The site on this target, a PIN domain nuclease from a Thermoprotei archaeon, poses a problem of mixed chemistry. Its helices present a leucine-rich hydrophobic patch bordered by glutamates and arginines, so a binder must cover greasy surface while accommodating charges of both signs.

The target sequence is: MFLIDANIILEVLLEQERYKECEEFLEKVRRGEIEASISRFSLYSIELIMIRYGKIGELKLFLTLLSTFRGLTVITTLPIDDVHVLEVMRKFNLDFDDAINYYIVKKYKMKGIISFDKHFDKTDIKRVEPVDVL

The starting design is an 80-residue minibinder: MAKKILSQFKVKSQKGQELKEAIADYMEEEKFSEEEMKEVARIIKEGVETGKINEEKLRKLPPFLRIALRKLIDILREEQ

This is the structural model for those sequences.
């Protein structure tokens, strides 16, 4: 099971250059062919971005659709987890977003993270891109 | 308007009904024409009847709408 970085979802929602591979990956998660997780923090980040762009209808559709995904688990952390996240930030010089994702991958013993962010490459978790798991 | 066009698709599950309503709301907010909404309905109907989706028609739609339509078709076929 892989953790999905927010940029994979945003690639599709904002129709960025690599959106096609991200869309194909998400379709496999929807069908249950790939098991994946996303943090609630990543979802809030996506929500705030879409609200800022005034894309409320697209956001509603995304959130409603996400609840139907067979292969998706949403991970929520508790405040005590963030004490550990702060240590991760110092250890790897990661920003808060990346440190939360690292912490979740380790806590739940996941296979790695699906992300375009090469900052994870300095850590001991595996980073893959959508094409690597299609 | 979109809700009337999509009312022809009877969904039993709460999640399926919520998805159908979200698709309708999306088309209204994005100001789809009545003809565009009817074309979406034709895509759904053909998908339910044949089990296959017209990829040429889908490519003209936004990515998350494509994923949403695939899911709605799956729900409708599973509930039949």
């Amino acid at each position: 099971m892989f953790l999905i970085d927010a940029n994979i979802i945003l690639e599709v929602l904002l129709e960025q250059e690599r959106y096609k591979e991200c869309e194909e990956f998400l379709e496999k998660v929807r069908r249950g062919e790939i098991e994946a997780s996303i943090s609630r923090f990543s979802l809030y980040s996506i929500e705030l971005i879409m609200i800022r762009y005034g894309k409320i209808g697209e956001l509603k559709l995304f959130l409603t659709l996400l609840s139907t995904f067979r292969g998706l688990t949403v991970i929520t952390t508790l405040p005590i987890d963030d004490v550990h996240v702060l240590e991760v930030m110092r250890k790897f010089n990661l920003d808060f977003d990346d440190a939360i994702n690292y912490y979740i991958v380790k806590k739940y013993k996941m296979k790695g993270i699906i992300s375009f962010d090469k900052h994870f490459d300095k850590t001991d978790i595996k980073r893959v891109e959508p094409v690597d798991v299609l | 308007m979109a809700k009337k066009i999509l009312s022809q698709f009877k969904v039993k599950s709460q999640k399926g009904q919520e998805l159908k309503e979200a698709i309708a709301d999306y088309m209204e907010e994005e100001k789809f024409s009545e003809e565009e909404m009817k074309e979406v309905a034709r895509i759904i109907k053909e998908g339910v009847e044949t089990g296959k989706i017209n990829e040429e028609k889908l490519r003209k739609l936004p990515p998350f709408l494509r994923i949403a339509l695939r899911k709605l078709i799956d729900i409708l076929r599973e509930e039949q």

All structures and binding effects here are computed, and none is measured. The binder meets the site with helices 2 and 5. Each variant makes swaps in the working design, meaning the best binder so far.

## Variant 1: A22K+D74N

Carrying A22K+D74N, the modelled complex appears far less stable than the starting one, and both swaps are dropped. In helix 2, little A22 fits against target L61 and T64, whereas lysine keeps only T64. In helix 5, neutral N74 gives up aspartate's salt bridge to target R30. Either loss could matter, and a new salt bridge from binder E29 to target K60 apparently cannot compensate.

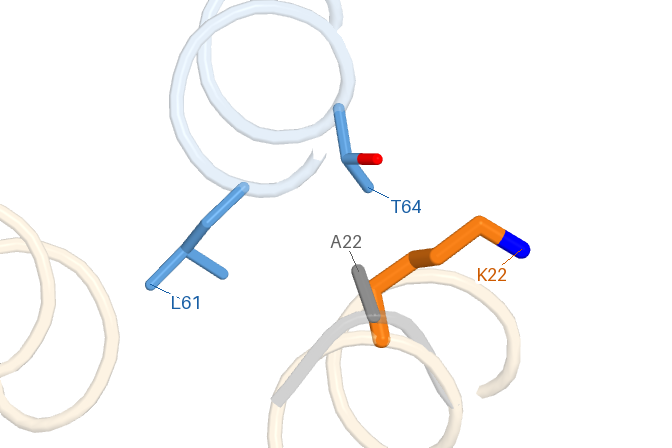
A22K is shown beside target L61 and T64, with the old side chain gray, the new one orange and target residues blue. Throughout, dashed lines are the polar contacts of just the one model drawn; the text goes by what most predictions agree on, which may be fewer bonds.

## Variant 2: R66Y+A68L

R66Y+A68L is predicted to be a strongly affinity-reducing change and is discarded. Before these helix 5 swaps, R66 pairs with target E23, and A68 sits against target L61 and L65. The variant cannot be placed reliably on the target, so a lost charge pair and crowding by leucine remain guesses.

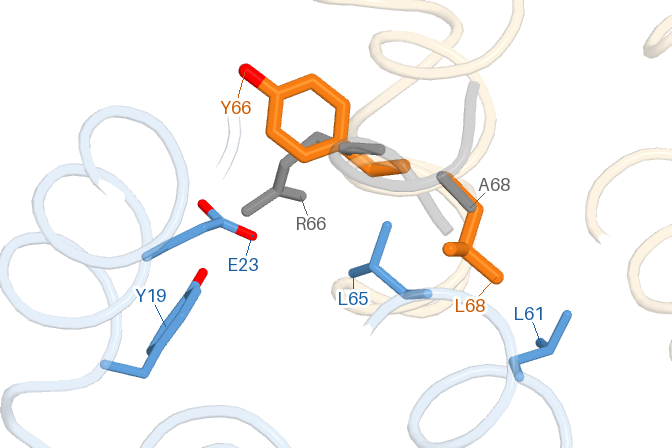
R66Y+A68L is shown with target Y19, E23, L61 and L65.

## Variant 3: I67L+K71E

The binder is altered by I67L+K71E, and its predicted grip tightens. K71 in helix 5 holds a positive charge near target R30 and R70. Glutamate loses a hydrogen bond to the target T68 backbone but keeps the packing and forms a salt bridge with R30, plausibly turning repulsion into attraction. L67 stays against target E23 while trading target L65 and F69 for E27. Both swaps enter the working design.

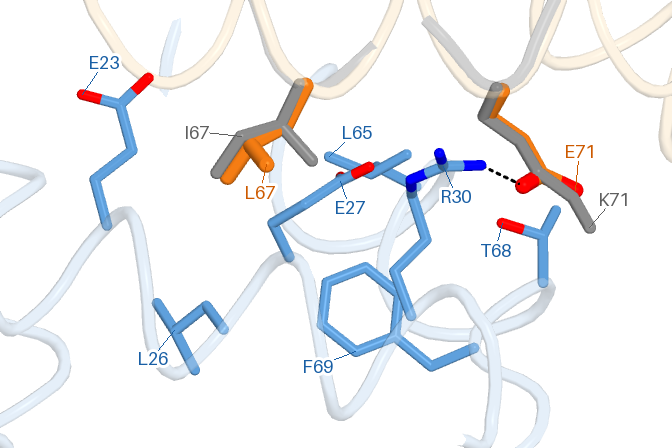
I67L+K71E is shown with target E23, E27, R30, L65 and T68.

## Variant 4: L65F+L67Y

With L65F+L67Y, the computed complex appears less stable than that of the working design, which stands. Binder F65 rests on target L61, which leucine only grazes. Y67 reaches more of the target, including L26 and F69, and hydrogen bonds to its E23 backbone. However, binder A22, E29 and F64 lose contacts, suggesting that the added rings disturb the fit elsewhere.

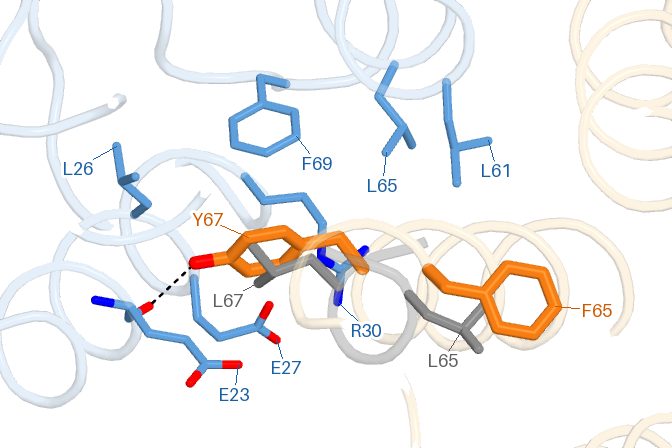
L65F+L67Y is shown with target E23, L26, L61 and F69.

## Variant 5: L67V+E78Q

L67V+E78Q is computed to reduce affinity and is set aside. The shorter V67 leaves target E23 and E27 for L65 and F69. Near the end of helix 5, Q78 merely brushes target R70, glutamate's salt-bridge partner. Losing that charge pair is a plausible cost, though it cannot be separated from the valine's effect.

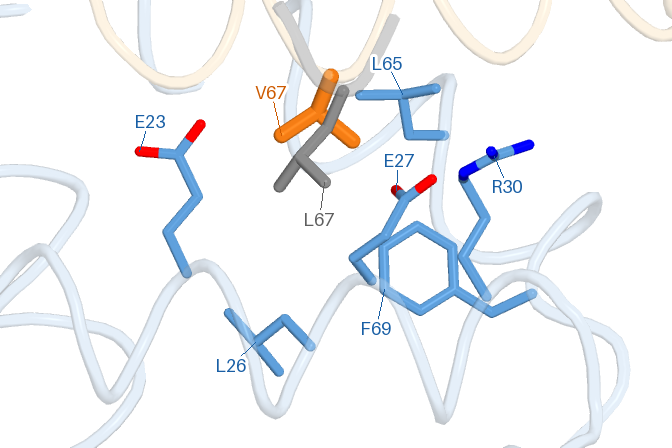
L67V is shown with target E23, E27, L65 and F69.

## Variant 6: L67I+E71N

Altering the binder by L67I+E71N loosens its predicted grip, so neither swap is kept. I67 recovers its original contacts with target E23, L65 and F69. N71 hydrogen bonds to target R30 and T68 but cannot form the salt bridge. A neutral amide may be a poorer partner for arginine than glutamate is.

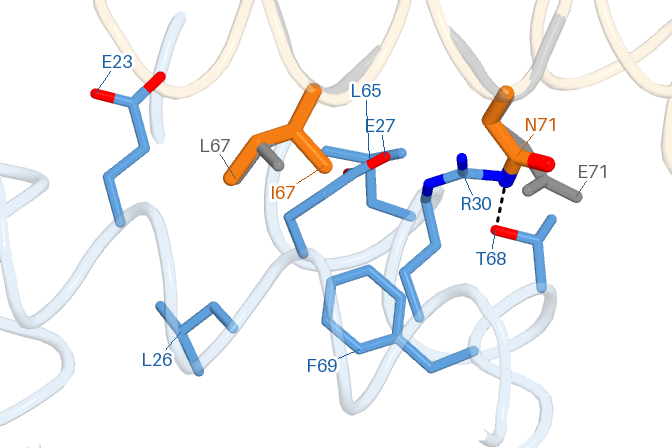
L67I+E71N is shown with target E23, R30, L65, T68 and F69.

## Variant 7: K15M+E18K

Carrying K15M+E18K, the modelled complex appears about as stable as before, and the working design stays. In helix 2, M15 replaces a hydrogen bond to the target S67 backbone with packing against S67 and T68, perhaps an even trade. Binder position 18 hardly reaches target T64 with either charge.

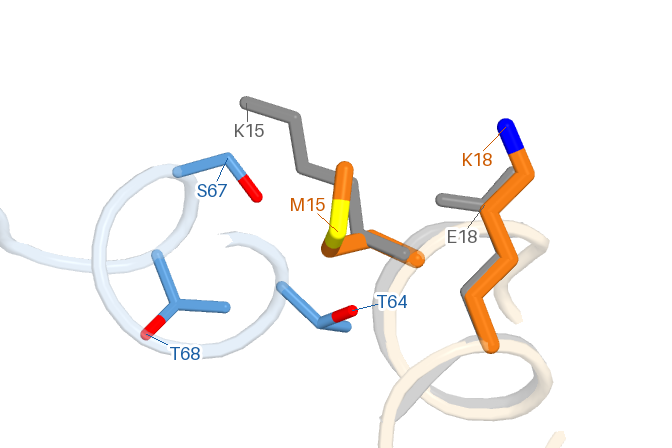
K15M+E18K is shown with target T64, S67 and T68.

## Variant 8: Y26I+E71D

Y26I+E71D is predicted to reduce affinity sharply and is dropped. I26 in helix 2 still touches target E58 and L61, and adds G57, but lacks tyrosine's broad ring. D71 keeps the salt bridge to target R30 and exchanges packing on T68 for a hydrogen bond. Binder E30 also comes near target E58, so thinner packing and repulsion between acids may both contribute.

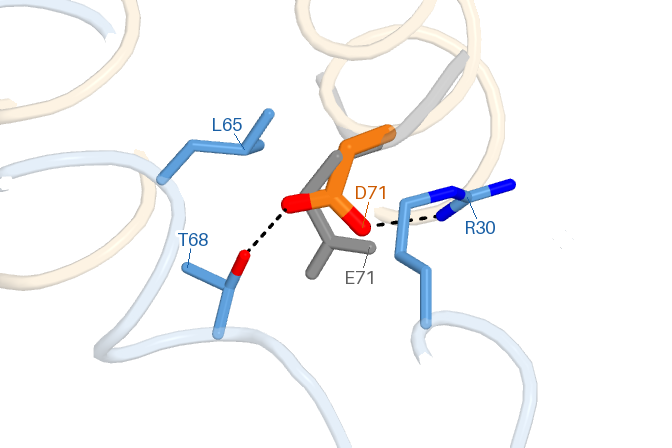
E71D is shown with target R30, L65 and T68.

## Variant 9: P63L+A68Y

The binder takes P63L+A68Y, and its modelled grip loosens greatly. In helix 5, P63 nestles against target V12, E15 and Y19, while leucine loses V12. Y68 adds target T64 to alanine's contacts, as binder L19, A22 and E29 lose some of theirs. The large ring may be wedging helix 2 away. Neither swap is retained.

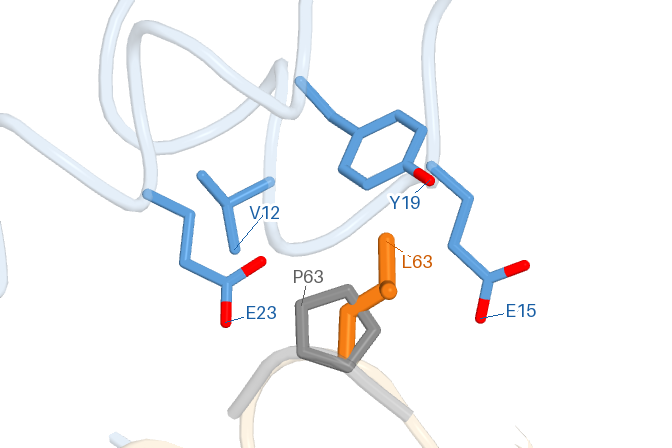
P63L is shown with target V12, E15 and Y19.

## Variant 10: E29K+E71D

With E29K+E71D, the predicted complex appears less stable, leaving the working design unchanged. E29 in helix 2 hydrogen bonds to the target G57 backbone, whereas lysine finds no lasting partner. D71 again pairs with target R30 but stops packing on T68. Aspartate may be too short here, although it is never tested alone.

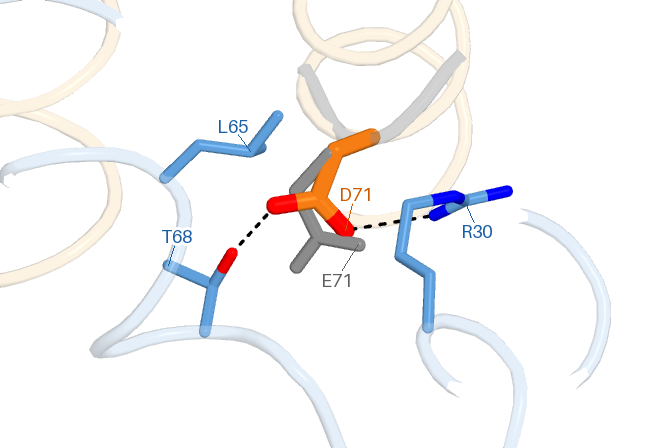
E71D is shown beside target R30, L65 and T68.

## Variant 11: P63Q+E71N

P63Q+E71N is an affinity-reducing change in the prediction and is not adopted. Q63 hydrogen bonds to target E58 and the L13 backbone but abandons target V12 and Y19. N71 again forfeits the salt bridge to target R30. New hydrogen bonds may repay little, since polar groups must give up water to make them.

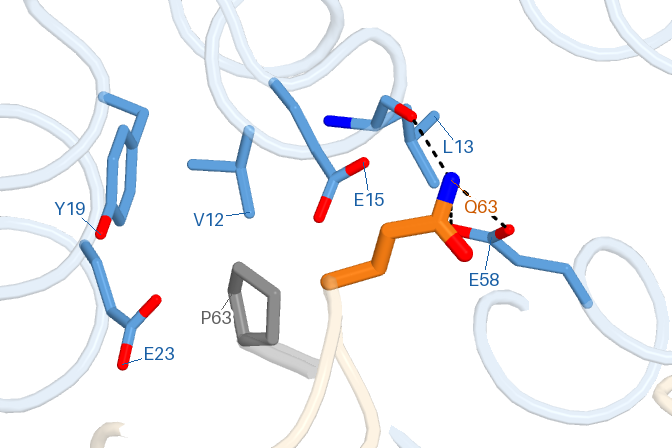
P63Q is shown with target V12, L13, Y19 and E58.

## Variant 12: Y26Q+P63E

Altered by Y26Q+P63E, the binder has a far looser predicted grip, and both swaps are discarded. Q26 hydrogen bonds to the target E58 backbone but offers no aromatic surface to target L61. E63 loses target Y19 and brings negative charge beside target E15, while binder E30 approaches target E58. This acidic edge seems a poor place for more acid.

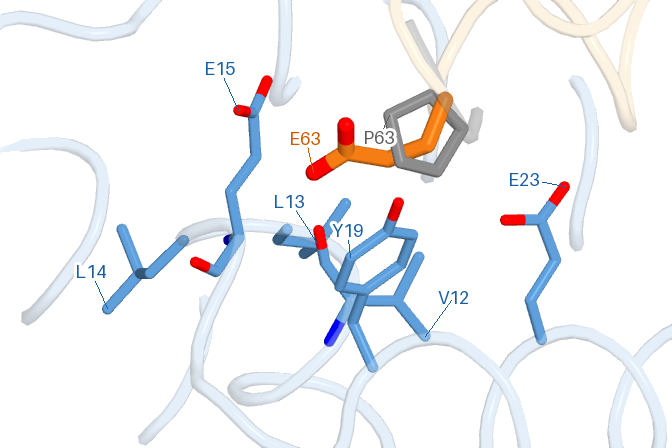
P63E is shown with target V12, E15, Y19 and E23.

## Variant 13: V11F+L67I

Carrying V11F+L67I, the computed complex appears about as stable as that of the working design, which is retained. Binder loop position 11 makes no lasting target contact with either residue, and I67 trades target E27 for L65 and F69. Leucine and isoleucine thus seem interchangeable here, pointing to position 71 as the likelier cause in variants 3 and 6.

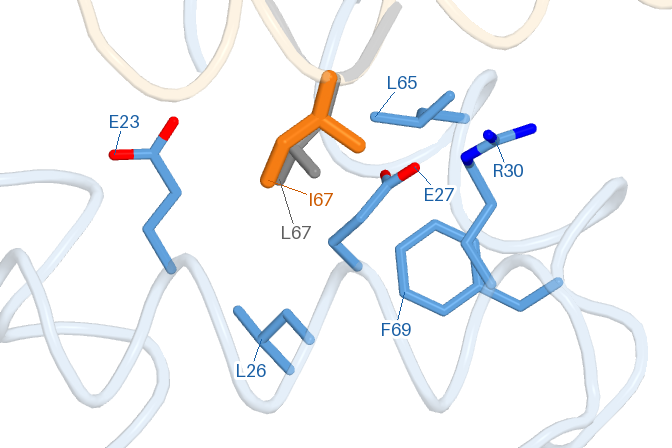
L67I is shown with target E23, E27, L65 and F69.

## Variant 14: I23V+L67W

I23V+L67W is predicted to be strongly affinity-reducing and is dropped. Position 23 in helix 2 only skims target L61 either way. W67 reaches into the hydrophobic patch at target V12, L26, F62, L65 and F69, but binder L19, A22 and E29 lose contacts. As with tyrosine, local bulk may come at the expense of helix 2.

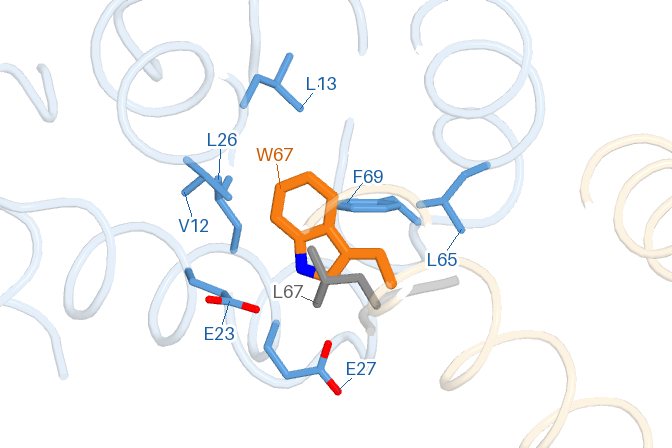
L67W is shown with target V12, L26, L65 and F69.

## Variant 15: D74S+E78L

The binder is altered by D74S+E78L, and its expected grip loosens. Helix 5 loses its salt bridges to target R30 and R70, with S74 only grazing the latter and L78 finding no steady partner. This supports a role for acids opposite the arginines, and the working design keeps both.

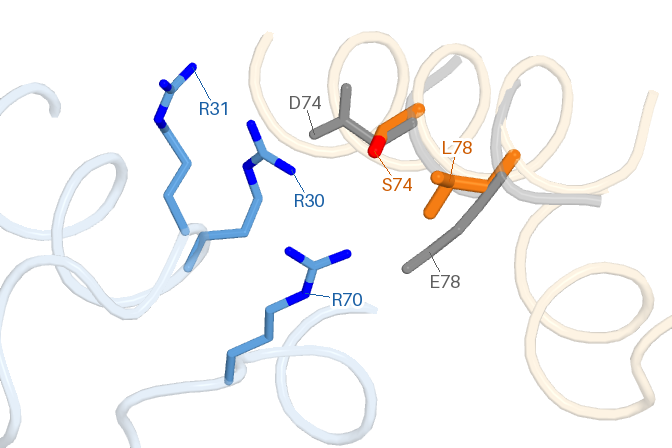
D74S+E78L is shown with target R30, R31 and R70.

## Variant 16: L61A+F64L

With L61A+F64L, the modelled complex appears more stable, and both swaps join the working design. Binder loop position 61 has no lasting target contact before or after. In helix 5, L64 keeps target L13 and F62 while exchanging target V12, L26 and L65 for E58 and L61. Binder L67 now reaches target L26, and binder E71 hydrogen bonds to target T68. The smaller leucine may let the helix settle, though the loop swap could act indirectly.

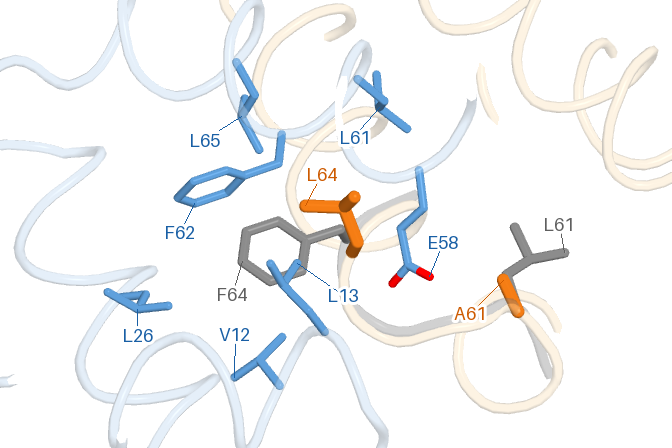
L61A+F64L is shown with target L13, L26, E58, L61 and F62.

## What this target wants

The best design overall carries L61A+F64L+I67L+K71E and is predicted to bind far better than the start, with a confidently modelled interface.

Its sequence is: MAKKILSQFKVKSQKGQELKEAIADYMEEEKFSEEEMKEVARIIKEGVETGKINEEKLRKAPPLLRLALRELIDILREEQ

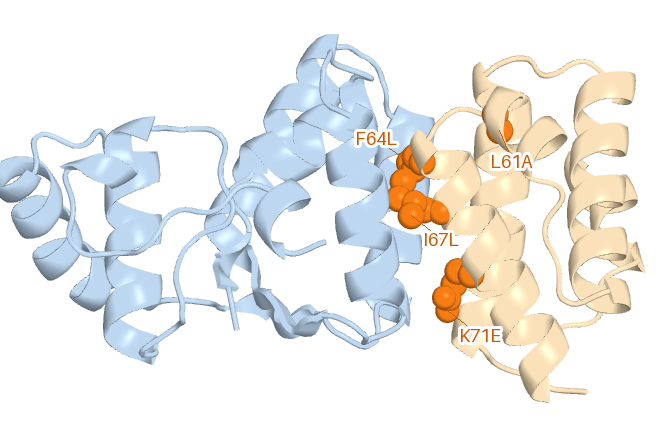
The final complex is shown with the target pale blue, the binder pale orange and the side chains that differ from the start as orange spheres.

Because the swaps come in pairs, preferences at single positions are inferences. Opposite target R30 and R70, the predictions favor the binder acids E71, D74 and E78, with glutamate preferred at 71 over lysine, asparagine or aspartate. Toward the acidic edge, they favor keeping binder P63 against target V12, E15 and Y19, and binder R66 paired with target E23.

Over the hydrophobic patch, they favor modest aliphatic side chains on the binder: leucine at 64 (alongside alanine at loop position 61), leucine or isoleucine at 67, and alanine at 22 and 68. Helix 2 completes the interface with L19 against target T64 and L65, the Y26 ring on target E58 and L61, and E29 bonded to the target G57 backbone. The predictions disfavor removing salt bridges, bringing like charges together and adding large rings in the middle of helix 5, where local contacts are gained as others are lost.